Biochemist: The target is a MazG nucleotide pyrophosphohydrolase domain-containing protein from Cellulomonas.

Its sequence is: MGHQGTRRRRSAVIQDTLQIDLPIHRARTSTRTRTRLPPLSDITDLVLDFHRAFGLPRNPDPSLDVSPDIAALRLRLLAEEVQELRDALDDSDLVAIADALADITYVVFGTAVTYGIDLDAVVREVHRANMSKLDDRGRPLLRHDGKVLKSARYTPPDVSTVLAVQPRLF

The starting minibinder is: SETDLDVLARMQRNVRARYGRDDENKPAMELVRRAERRMDAALARGGEAAREALLDVLVDFYKRVRKLF

The predicted pose of the binder on its target:
Amino acid sequence: MGHQGTRRRRSAVIQDTLQIDLPIHRARTSTRTRTRLPPLSDITDLVLDFHRAFGLPRNPDPSLDVSPDIAALRLRLLAEEVQELRDALDDSDLVAIADALADITYVVFGTAVTYGIDLDAVVREVHRANMSKLDDRGRPLLRHDGKVLKSARYTPPDVSTVLAVQPRLF
Amino acid sequence: SETDLDVLARMQRNVRARYGRDDENKPAMELVRRAERRMDAALARGGEAAREALLDVLVDFYKRVRKLF
């Protein structure tokens, strides 16, 4: 019983596009279940889908309820993807570099959802803290040797609060 | 607490449930059977050697699942 035959990338769509636009008369879009509150497709949401679909560990809230086995799995997966990036860099292969970077990101976000972390939100807070090193005109304060000094407005990242106010991931 | 064996078993069930009745997905079922054979060999080693071998099996299965789909 082949349910995935309807997902063939051939190709019927390509031929229809070349000859005639696909009809839109099946455009009865569902208006019964519109989800309006999550407007963004964060990487966290994409990775949660993968973990749910294939039964990989995840937590809905920030949690250390992760066994040593699973922690070791997450570290091993990341180490292998970093090696893939090293190989791609050695080959000067831009497509392989992009693939390896995406795989690293996917595995990093996989570790985040395993611990119930919304890593998109954590990265935004780290970015805010990094950018708070700039002065009022958006320029870094520099020491004479080029070291970036903290501006008077600098505040360090507050990851504890990000996790404390985080909505449930699922 | 959840182990690598628990995760392997659950992933195999999810792959079987989604692709186990679709003849077009024989490669997916081959991945599951490969993982089952390697699980059996890993468990036969006993102790910490079994735990290390199960981690290898789970890493390989994860990577193959990602490449297939």
């Amino acid at each position: 019983m082949g349910h995935q035959g309807t997902r063939r990338r051939r190709s019927a769509v390509i031929q229809d596009t070349l000859q005639i636009d696909l009809p839109i008369h099946r455009a009865r879009t569902s208006t019964r279940t519109r989800t309006r509150l999550p407007p963004l497709s964060d990487i966290t949401d994409l990775v949660l889908d993968f973990h749910r679909a294939f039964g990989l560990p995840r937590n809905p809230d920030p949690s250390l309820d992760v066994s040593p086995d699973i922690a070791a799995l997450r570290l091993r997966l990341l180490a292998e993807e970093v090696q893939e990036l090293r190989d791609a860099l050695d080959d000067s292969d831009l497509v392989a570099i992009a693939d390896a970077l995406a795989d690293i990101t996917y595995v990093v976000f996989g570790t985040a959802v395993t611990y119930g972390i919304d890593l998109d939100a954590v990265v935004r807070e780290v970015h805010r803290a990094n950018m708070s090193k700039l002065d009022d005109r958006g320029r870094p304060l520099l020491r004479h040797d080029g070291k970036v000094l903290k501006s008077a407005r600098y505040t360090p990242p507050d990851v504890s609060t990000v996790l404390a106010v985080q909505p449930r991931l699922f | 607490s959840e182990t690598d064996l628990d995760v392997l078993a659950r992933m195999q069930r999810n792959v079987r449930a989604r692709y186990g009745r679709d003849d077009e997905n024989k490669p997916a079922m081959e991945l599951v059977r490969r993982a089952e054979r390697r699980m059996d060999a890993a468990l036969a080693r006993g102790g910490e050697a079994a735990r290390e071998a199960l981690l290898d099996v789970l890493v390989d299965f994860y990577k193959r699942v990602r490449k297939l789909f």

Structural biologist: Every structure and binding outcome we discuss is a computational prediction rather than a measurement.

Biochemist: The first trial makes the binder mutations R10->Y, N25->D and Y62->V. What happens?

Structural biologist: It ranks far worse, with no reliable placement on the target. Originally, Y62 in binder helix 3 rests against target F50, L56 and L77, while R10 in helix 1 hydrogen-bonds to the backbone of target G55. Binder loop residue N25 has no lasting contact. Valine may underfill the tyrosine's space, though the mutations aren't separated.

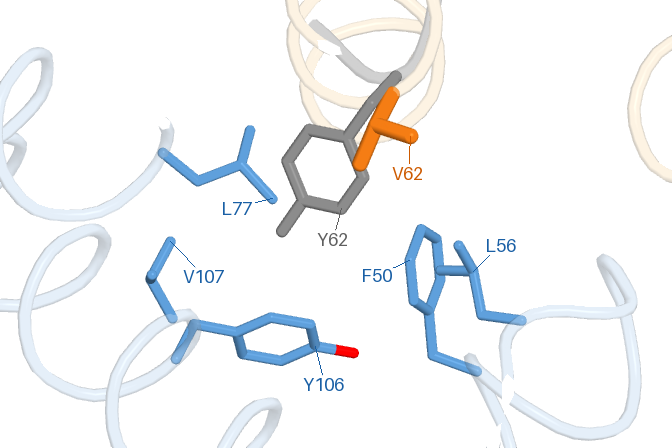
Y62->V beside target F50, L56 and L77, with the old side chain gray, the new one orange and target residues blue. Only one of the repeated predictions is pictured each time, with dashes for its possible hydrogen bonds; the description keeps to bonds found in a majority of the models.

Biochemist: Back on the starting design, what about M11->I, E24->S, V59->K and F69->M?

Structural biologist: That is a much poorer predicted binder. Binder positions 11 and 69 both lose target F54, and loop position 24 stays uninvolved. The new lysine in helix 3 pairs with target E80, but hydrogen bonds to target A53 and D69 disappear elsewhere. Uncovering the hydrophobic F54 may cost more than new salt bridges return.

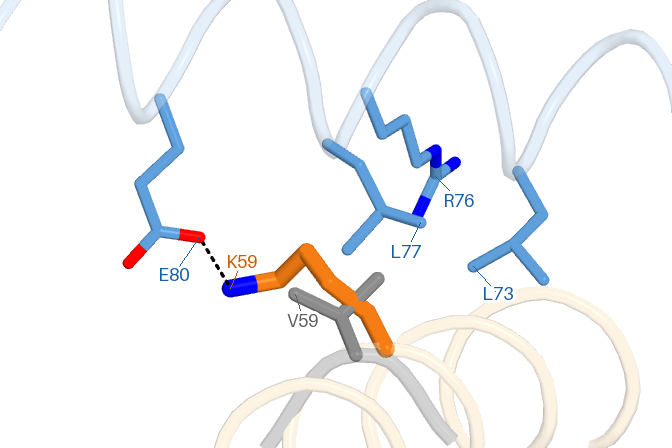
V59->K among target L73, R76, L77 and E80.

Biochemist: How do T3->V, D22->Y and V59->F fare?

Structural biologist: They come out far behind in the prediction. The phenylalanine spreads across target L73, R76, L77 and E80, and the tyrosine finds no steady partner. Binder V3 gains a backbone hydrogen bond to target D69, but binder E2 and D4 lose theirs, and V7 leaves target I70. That disturbed N-terminus may outweigh the added packing.

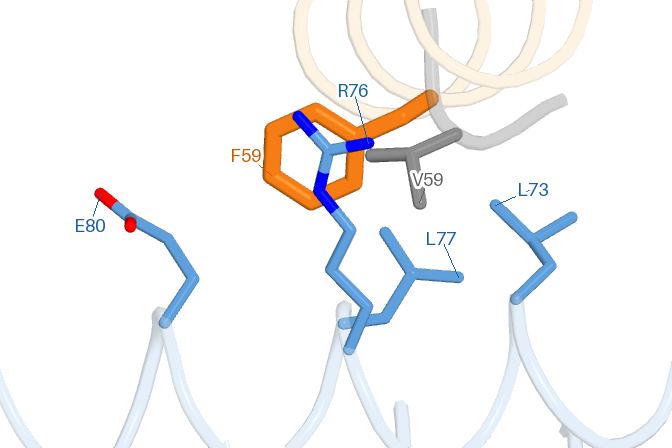
V59->F with target L73, R76, L77 and E80.

Biochemist: And S1->A, R10->S, R18->N and R66->E?

Structural biologist: This variant ranks far worse, and its binding geometry is uncertain. Binder S1 and R18 make little contact to begin with, but R66 in helix 3 lies against target F50 and Y106 and pairs with D103. Glutamate could repel that aspartate, while serine at 10 may be too short to reach target G55.

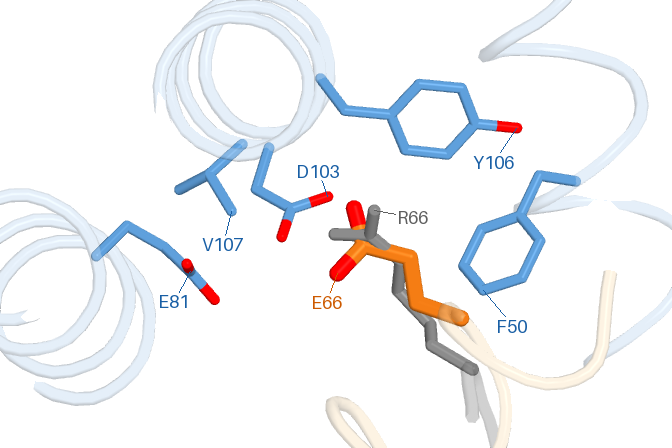
R66->E near target F50, E81, D103 and Y106.

Biochemist: What comes of the loop mutations E2->S, R21->V, E24->D and N25->D?

Structural biologist: A much poorer predicted binder. Of these binder residues, only E2 has a steady contact, a backbone hydrogen bond to target S67. That goes, along with binder D4's bond to target D69. The N-terminus may be an anchor, but these losses don't fully explain so large a drop.

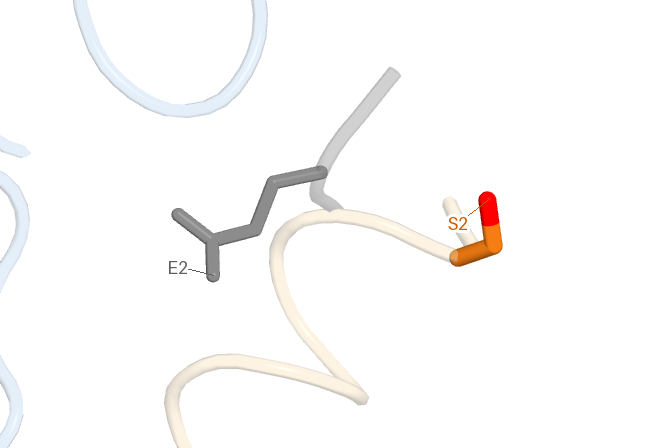
E2->S, with the old binder superimposed on the new pose and no target residue close enough to draw.

Biochemist: Next are T3->I, R10->L, Y19->F and L55->G.

Structural biologist: Together they rank far worse, without a dependable pose. Leucine's side chain cannot reproduce binder R10's hydrogen bond to target G55. Glycine removes the side chain covering target L73 and may loosen helix 3. Binder T3 and Y19 only graze the target beforehand, so they seem less likely causes.

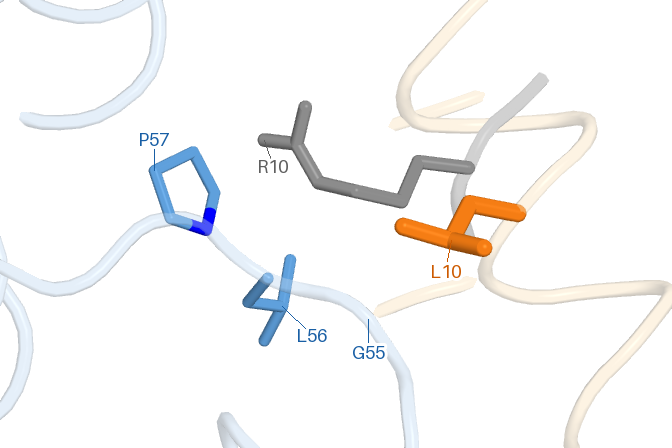
R10->L beside target G55, L56 and P57.

Biochemist: What about M11->L, K63->L and R66->M?

Structural biologist: This is a better predicted binder, and it becomes the working design. Binder L11 keeps the contacts with target F54 and L56. In helix 3, position 63 trades its salt bridge to target E80 for packing against L77, E80 and E81. Methionine at 66 gives up the charge pairing with target D103 but nestles against F50, D103, Y106 and V107. Binder Y62 also gains hydrogen bonds to target H51 and R74, while binder N14 loses its bond to target A53. A flexible, nonpolar methionine plausibly suits that largely hydrophobic patch, although the credit belongs to the set.

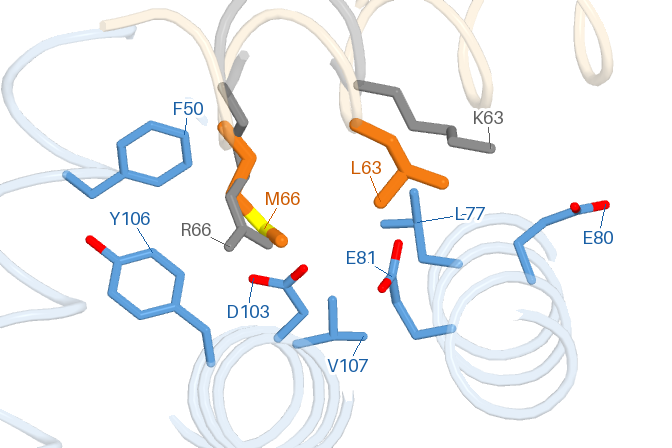
R66->M and K63->L against target F50, L77, E80, E81, D103, Y106 and V107.

Biochemist: On that background, how do V15->A, Y62->E and L63->R do?

Structural biologist: They come out far behind, and the prediction cannot place the binder with confidence. Alanine offers target F54 less surface than valine does, and glutamate puts a charge where the tyrosine ring meets target F50, L56 and L77. Arginine at 63 would face target E80 and E81, a reasonable charge match, but its own effect is hidden here.

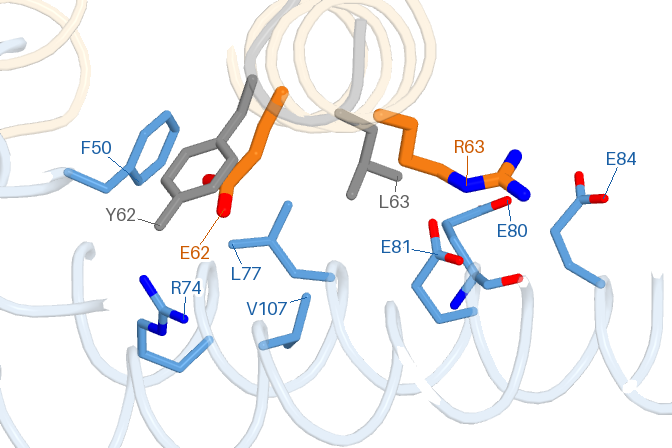
Y62->E and L63->R, overlaid on the earlier pose near target F50, R74, L77, E80, E81 and E84.

Biochemist: And D4->F, R18->I, L31->A and L63->R?

Structural biologist: That combination comes out ahead in the prediction and is carried forward as the working design. Binder R63 forms salt bridges with target E80, E81 and E84, an acidic cluster suited to its long, positive side chain. In helix 1, F4 keeps the backbone hydrogen bond and packing with target D69 while removing a negative charge beside it. Binder I18 touches target F54, as the arginine it replaces does, and position 31 in helix 2 has no steady contact. Better charge matching at 4 and 63 is a likely explanation, though neither is isolated.

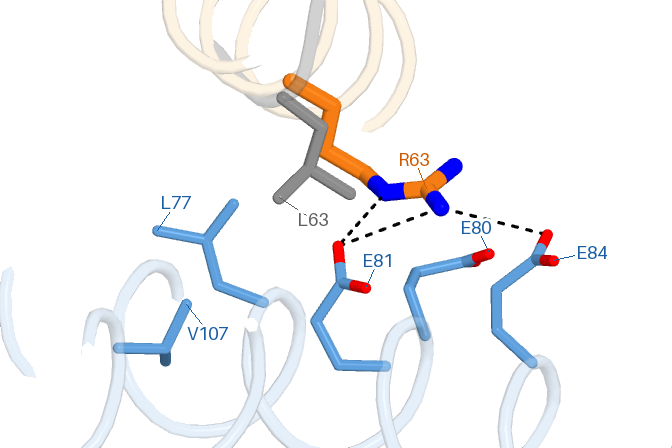
L63->R with target L77, E80, E81 and E84.

Biochemist: From there, what do I18->V, R63->W and K67->L do?

Structural biologist: The design ranks far worse. In the working design, K67 in helix 3 forms salt bridges with target E81, D99 and D103. These vanish along with those of binder R63, and the pose shifts: the tryptophan reaches the target's own R10, and the leucine meets target V13, I14 and T17. Binder position 18 also loses target F54, and Y62 its hydrogen bonds. Hydrophobic contacts seem a poor substitute for those charge pairs.

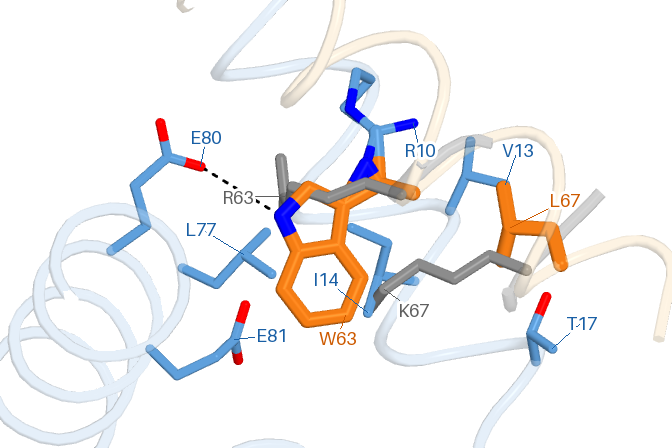
R63->W and K67->L near target R10, V13, I14, T17, E80 and E81, with the old binder superimposed on the new pose.

Biochemist: How about A17->F, L55->I, D56->T and K67->E?

Structural biologist: It is a much poorer predicted binder, with no trustworthy pose. Glutamate at 67 would face the target's acidic E81, D99 and D103, and threonine cannot keep binder D56's salt bridge to target R76. Both could hurt. Isoleucine may also fit differently against target L73, while binder A17 has no regular contact to lose.

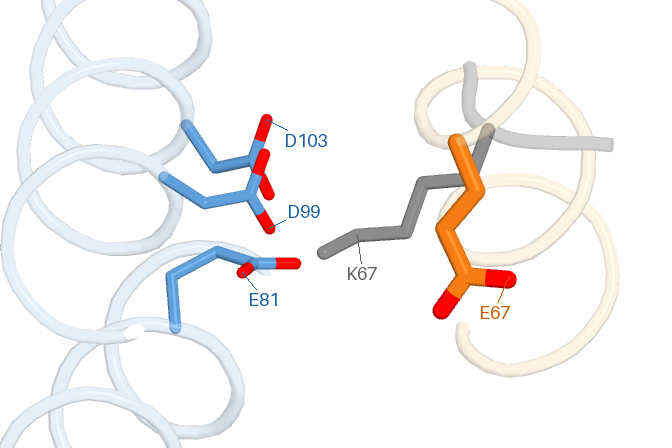
K67->E, overlaid on the earlier pose beside target E81, D99 and D103.

Biochemist: What follows from V7->G, R10->E, I18->Y and K67->A?

Structural biologist: They come out far behind in the prediction, leaving the placement unresolved. Glycine removes the side chain that meets target P57 and I70, glutamate cannot donate arginine's hydrogen bond to target G55, and tyrosine adds bulk beside target F54. With the charge at binder 67 gone too, both contacting helices probably suffer.

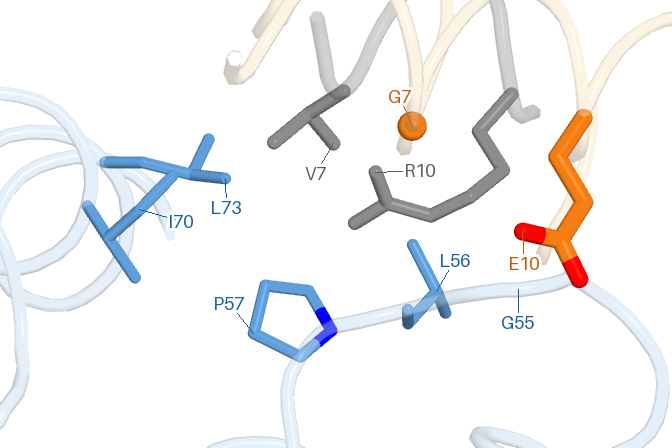
R10->E and V7->G, overlaid on the earlier pose near target G55, P57 and I70.

Biochemist: And E2->R, R10->H and R21->Y?

Structural biologist: This trial ranks far worse. Yet binder R2 keeps its contacts with target S67 and I70 and adds P57, and loop position 21 stays uninvolved. The histidine still touches target G55, but hydrogen-bonds to the backbone of target L18 instead. Losing the G55 bond may matter, though the contacts hardly explain the size of the drop.

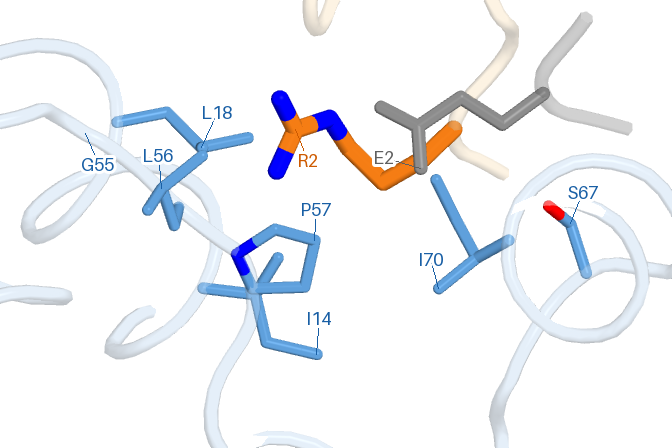
E2->R with target P57, S67 and I70.

Biochemist: Where do Y19->F, Y62->E and M66->R land?

Structural biologist: Behind the working design in the prediction. Binder position 19 keeps target F54. The glutamate pairs with target R74 and still touches L56 and L77, but loses F50 and the hydrogen bond to H51. The arginine pairs with target E81 but gives up D103 and V107, and binder R63 loses its bridge to target E80. The new salt bridges apparently don't repay what is lost.

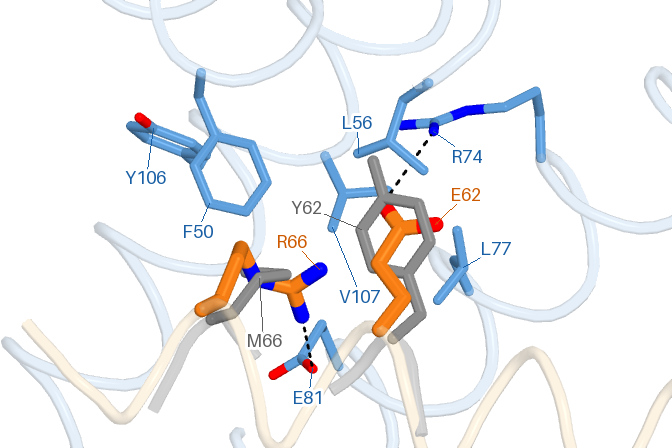
Y62->E and M66->R among target F50, L56, R74, L77, E81 and Y106.

Biochemist: What about F4->Q, N14->D, V59->F and R63->Q?

Structural biologist: They give a much poorer predicted binder whose pose is uncertain. Neutral glutamine at 63 cannot form salt bridges with the target's glutamates, and aspartate at 14 brings a charge beside target F54. The phenylalanine adds bulk near target R76 and L77, while position 4 loses its ring beside target D69. Any of these could contribute.

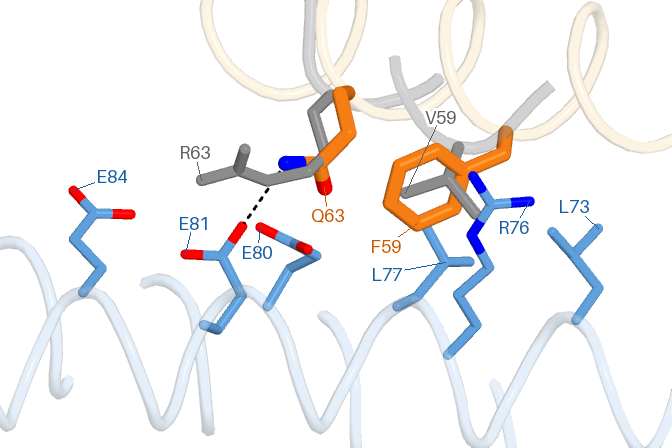
V59->F and R63->Q beside target R76, L77, E80, E81 and E84.

Biochemist: How do T3->V, L11->I, R21->M and V65->S fare?

Structural biologist: They rank far worse. Serine at 65 in helix 3 loses target F50, and binder positions 11 and 18 lose target F54. Binder V3 settles against target D69 and I70, but the backbone hydrogen bonds of binder E2 and F4 disappear. Position 21 still has no partner. Isoleucine at 11 also misses target F54 in the second trial, suggesting that branching near the backbone fits poorly here.

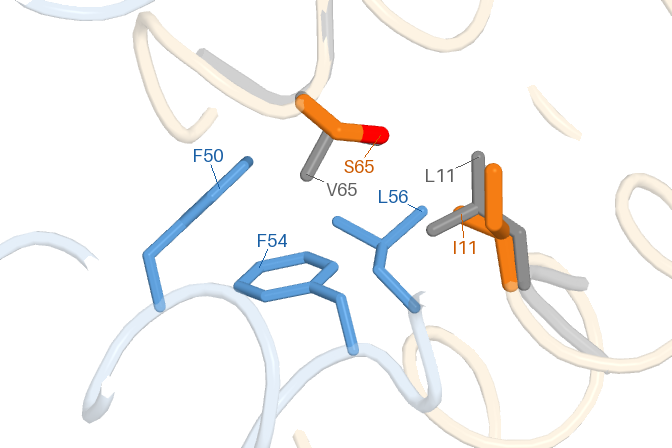
V65->S and L11->I near target F50, F54 and L56, with the old binder superimposed on the new pose.

Biochemist: And V15->Y, L58->K, Y62->L and V65->F?

Structural biologist: That set comes out far behind in the prediction, with no convincing placement. Large rings replace compact valines beside target F54 and may crowd it. Lysine brings a charge to target L73, and leucine cannot make the tyrosine's hydrogen bonds to target H51 and R74. The individual costs can't be told apart.

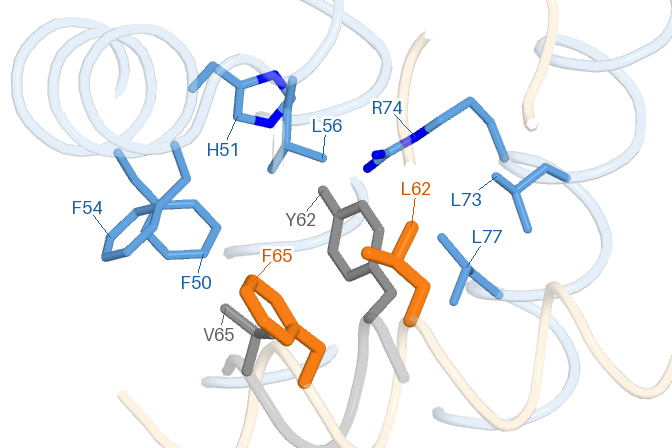
Y62->L and V65->F among target F50, H51, F54, R74 and L77.

Biochemist: Which design is best overall?

Structural biologist: The working design from the ninth trial, which ranks better than the start. It carries D4->F, M11->L, R18->I, L31->A, K63->R and R66->M.

Its sequence is: SETFLDVLARLQRNVRAIYGRDDENKPAMEAVRRAERRMDAALARGGEAAREALLDVLVDFYRRVMKLF

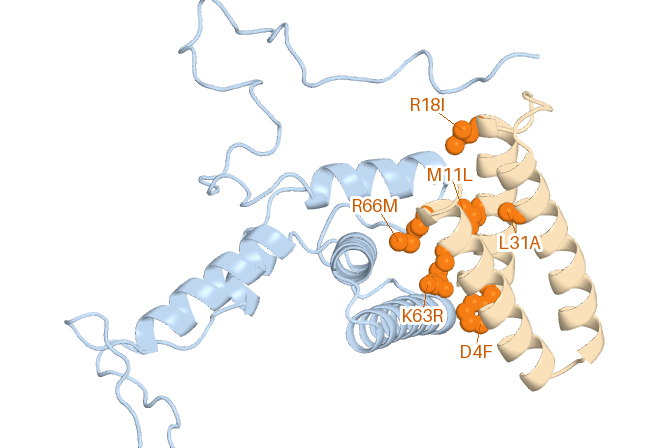
The whole final complex, with the target pale blue, the binder pale orange and side chains that differ from the start as orange spheres.

Biochemist: So what does this target want from a binder?

Structural biologist: The predictions favor a hydrophobic center bordered by matched charges, though grouped mutations make each position's preference an inference. In binder helix 1, L11, V15 and I18 cover target F54, V7 meets target P57 and I70, and R10 bonds to the backbone of target G55. Near the N-terminus, the favored design keeps backbone hydrogen bonds to target S67 and D69, with an uncharged residue at 4.

In helix 3, the predictions favor leucines at 55 and 58 against target L73, compact valines at 59 and 65, tyrosine at 62 for both packing and hydrogen bonding, and methionine at 66. Positive side chains at 63 and 67 match target E80, E81, E84, D99 and D103, while binder R51 and D56 pair with target D69 and R76, respectively.

They disfavor combinations that replace binder R10 or Y62, put isoleucine at 11, enlarge the interface valines, or strip the charge from 67. Added contacts repeatedly accompany poorer predicted binding when established ones are lost along the way.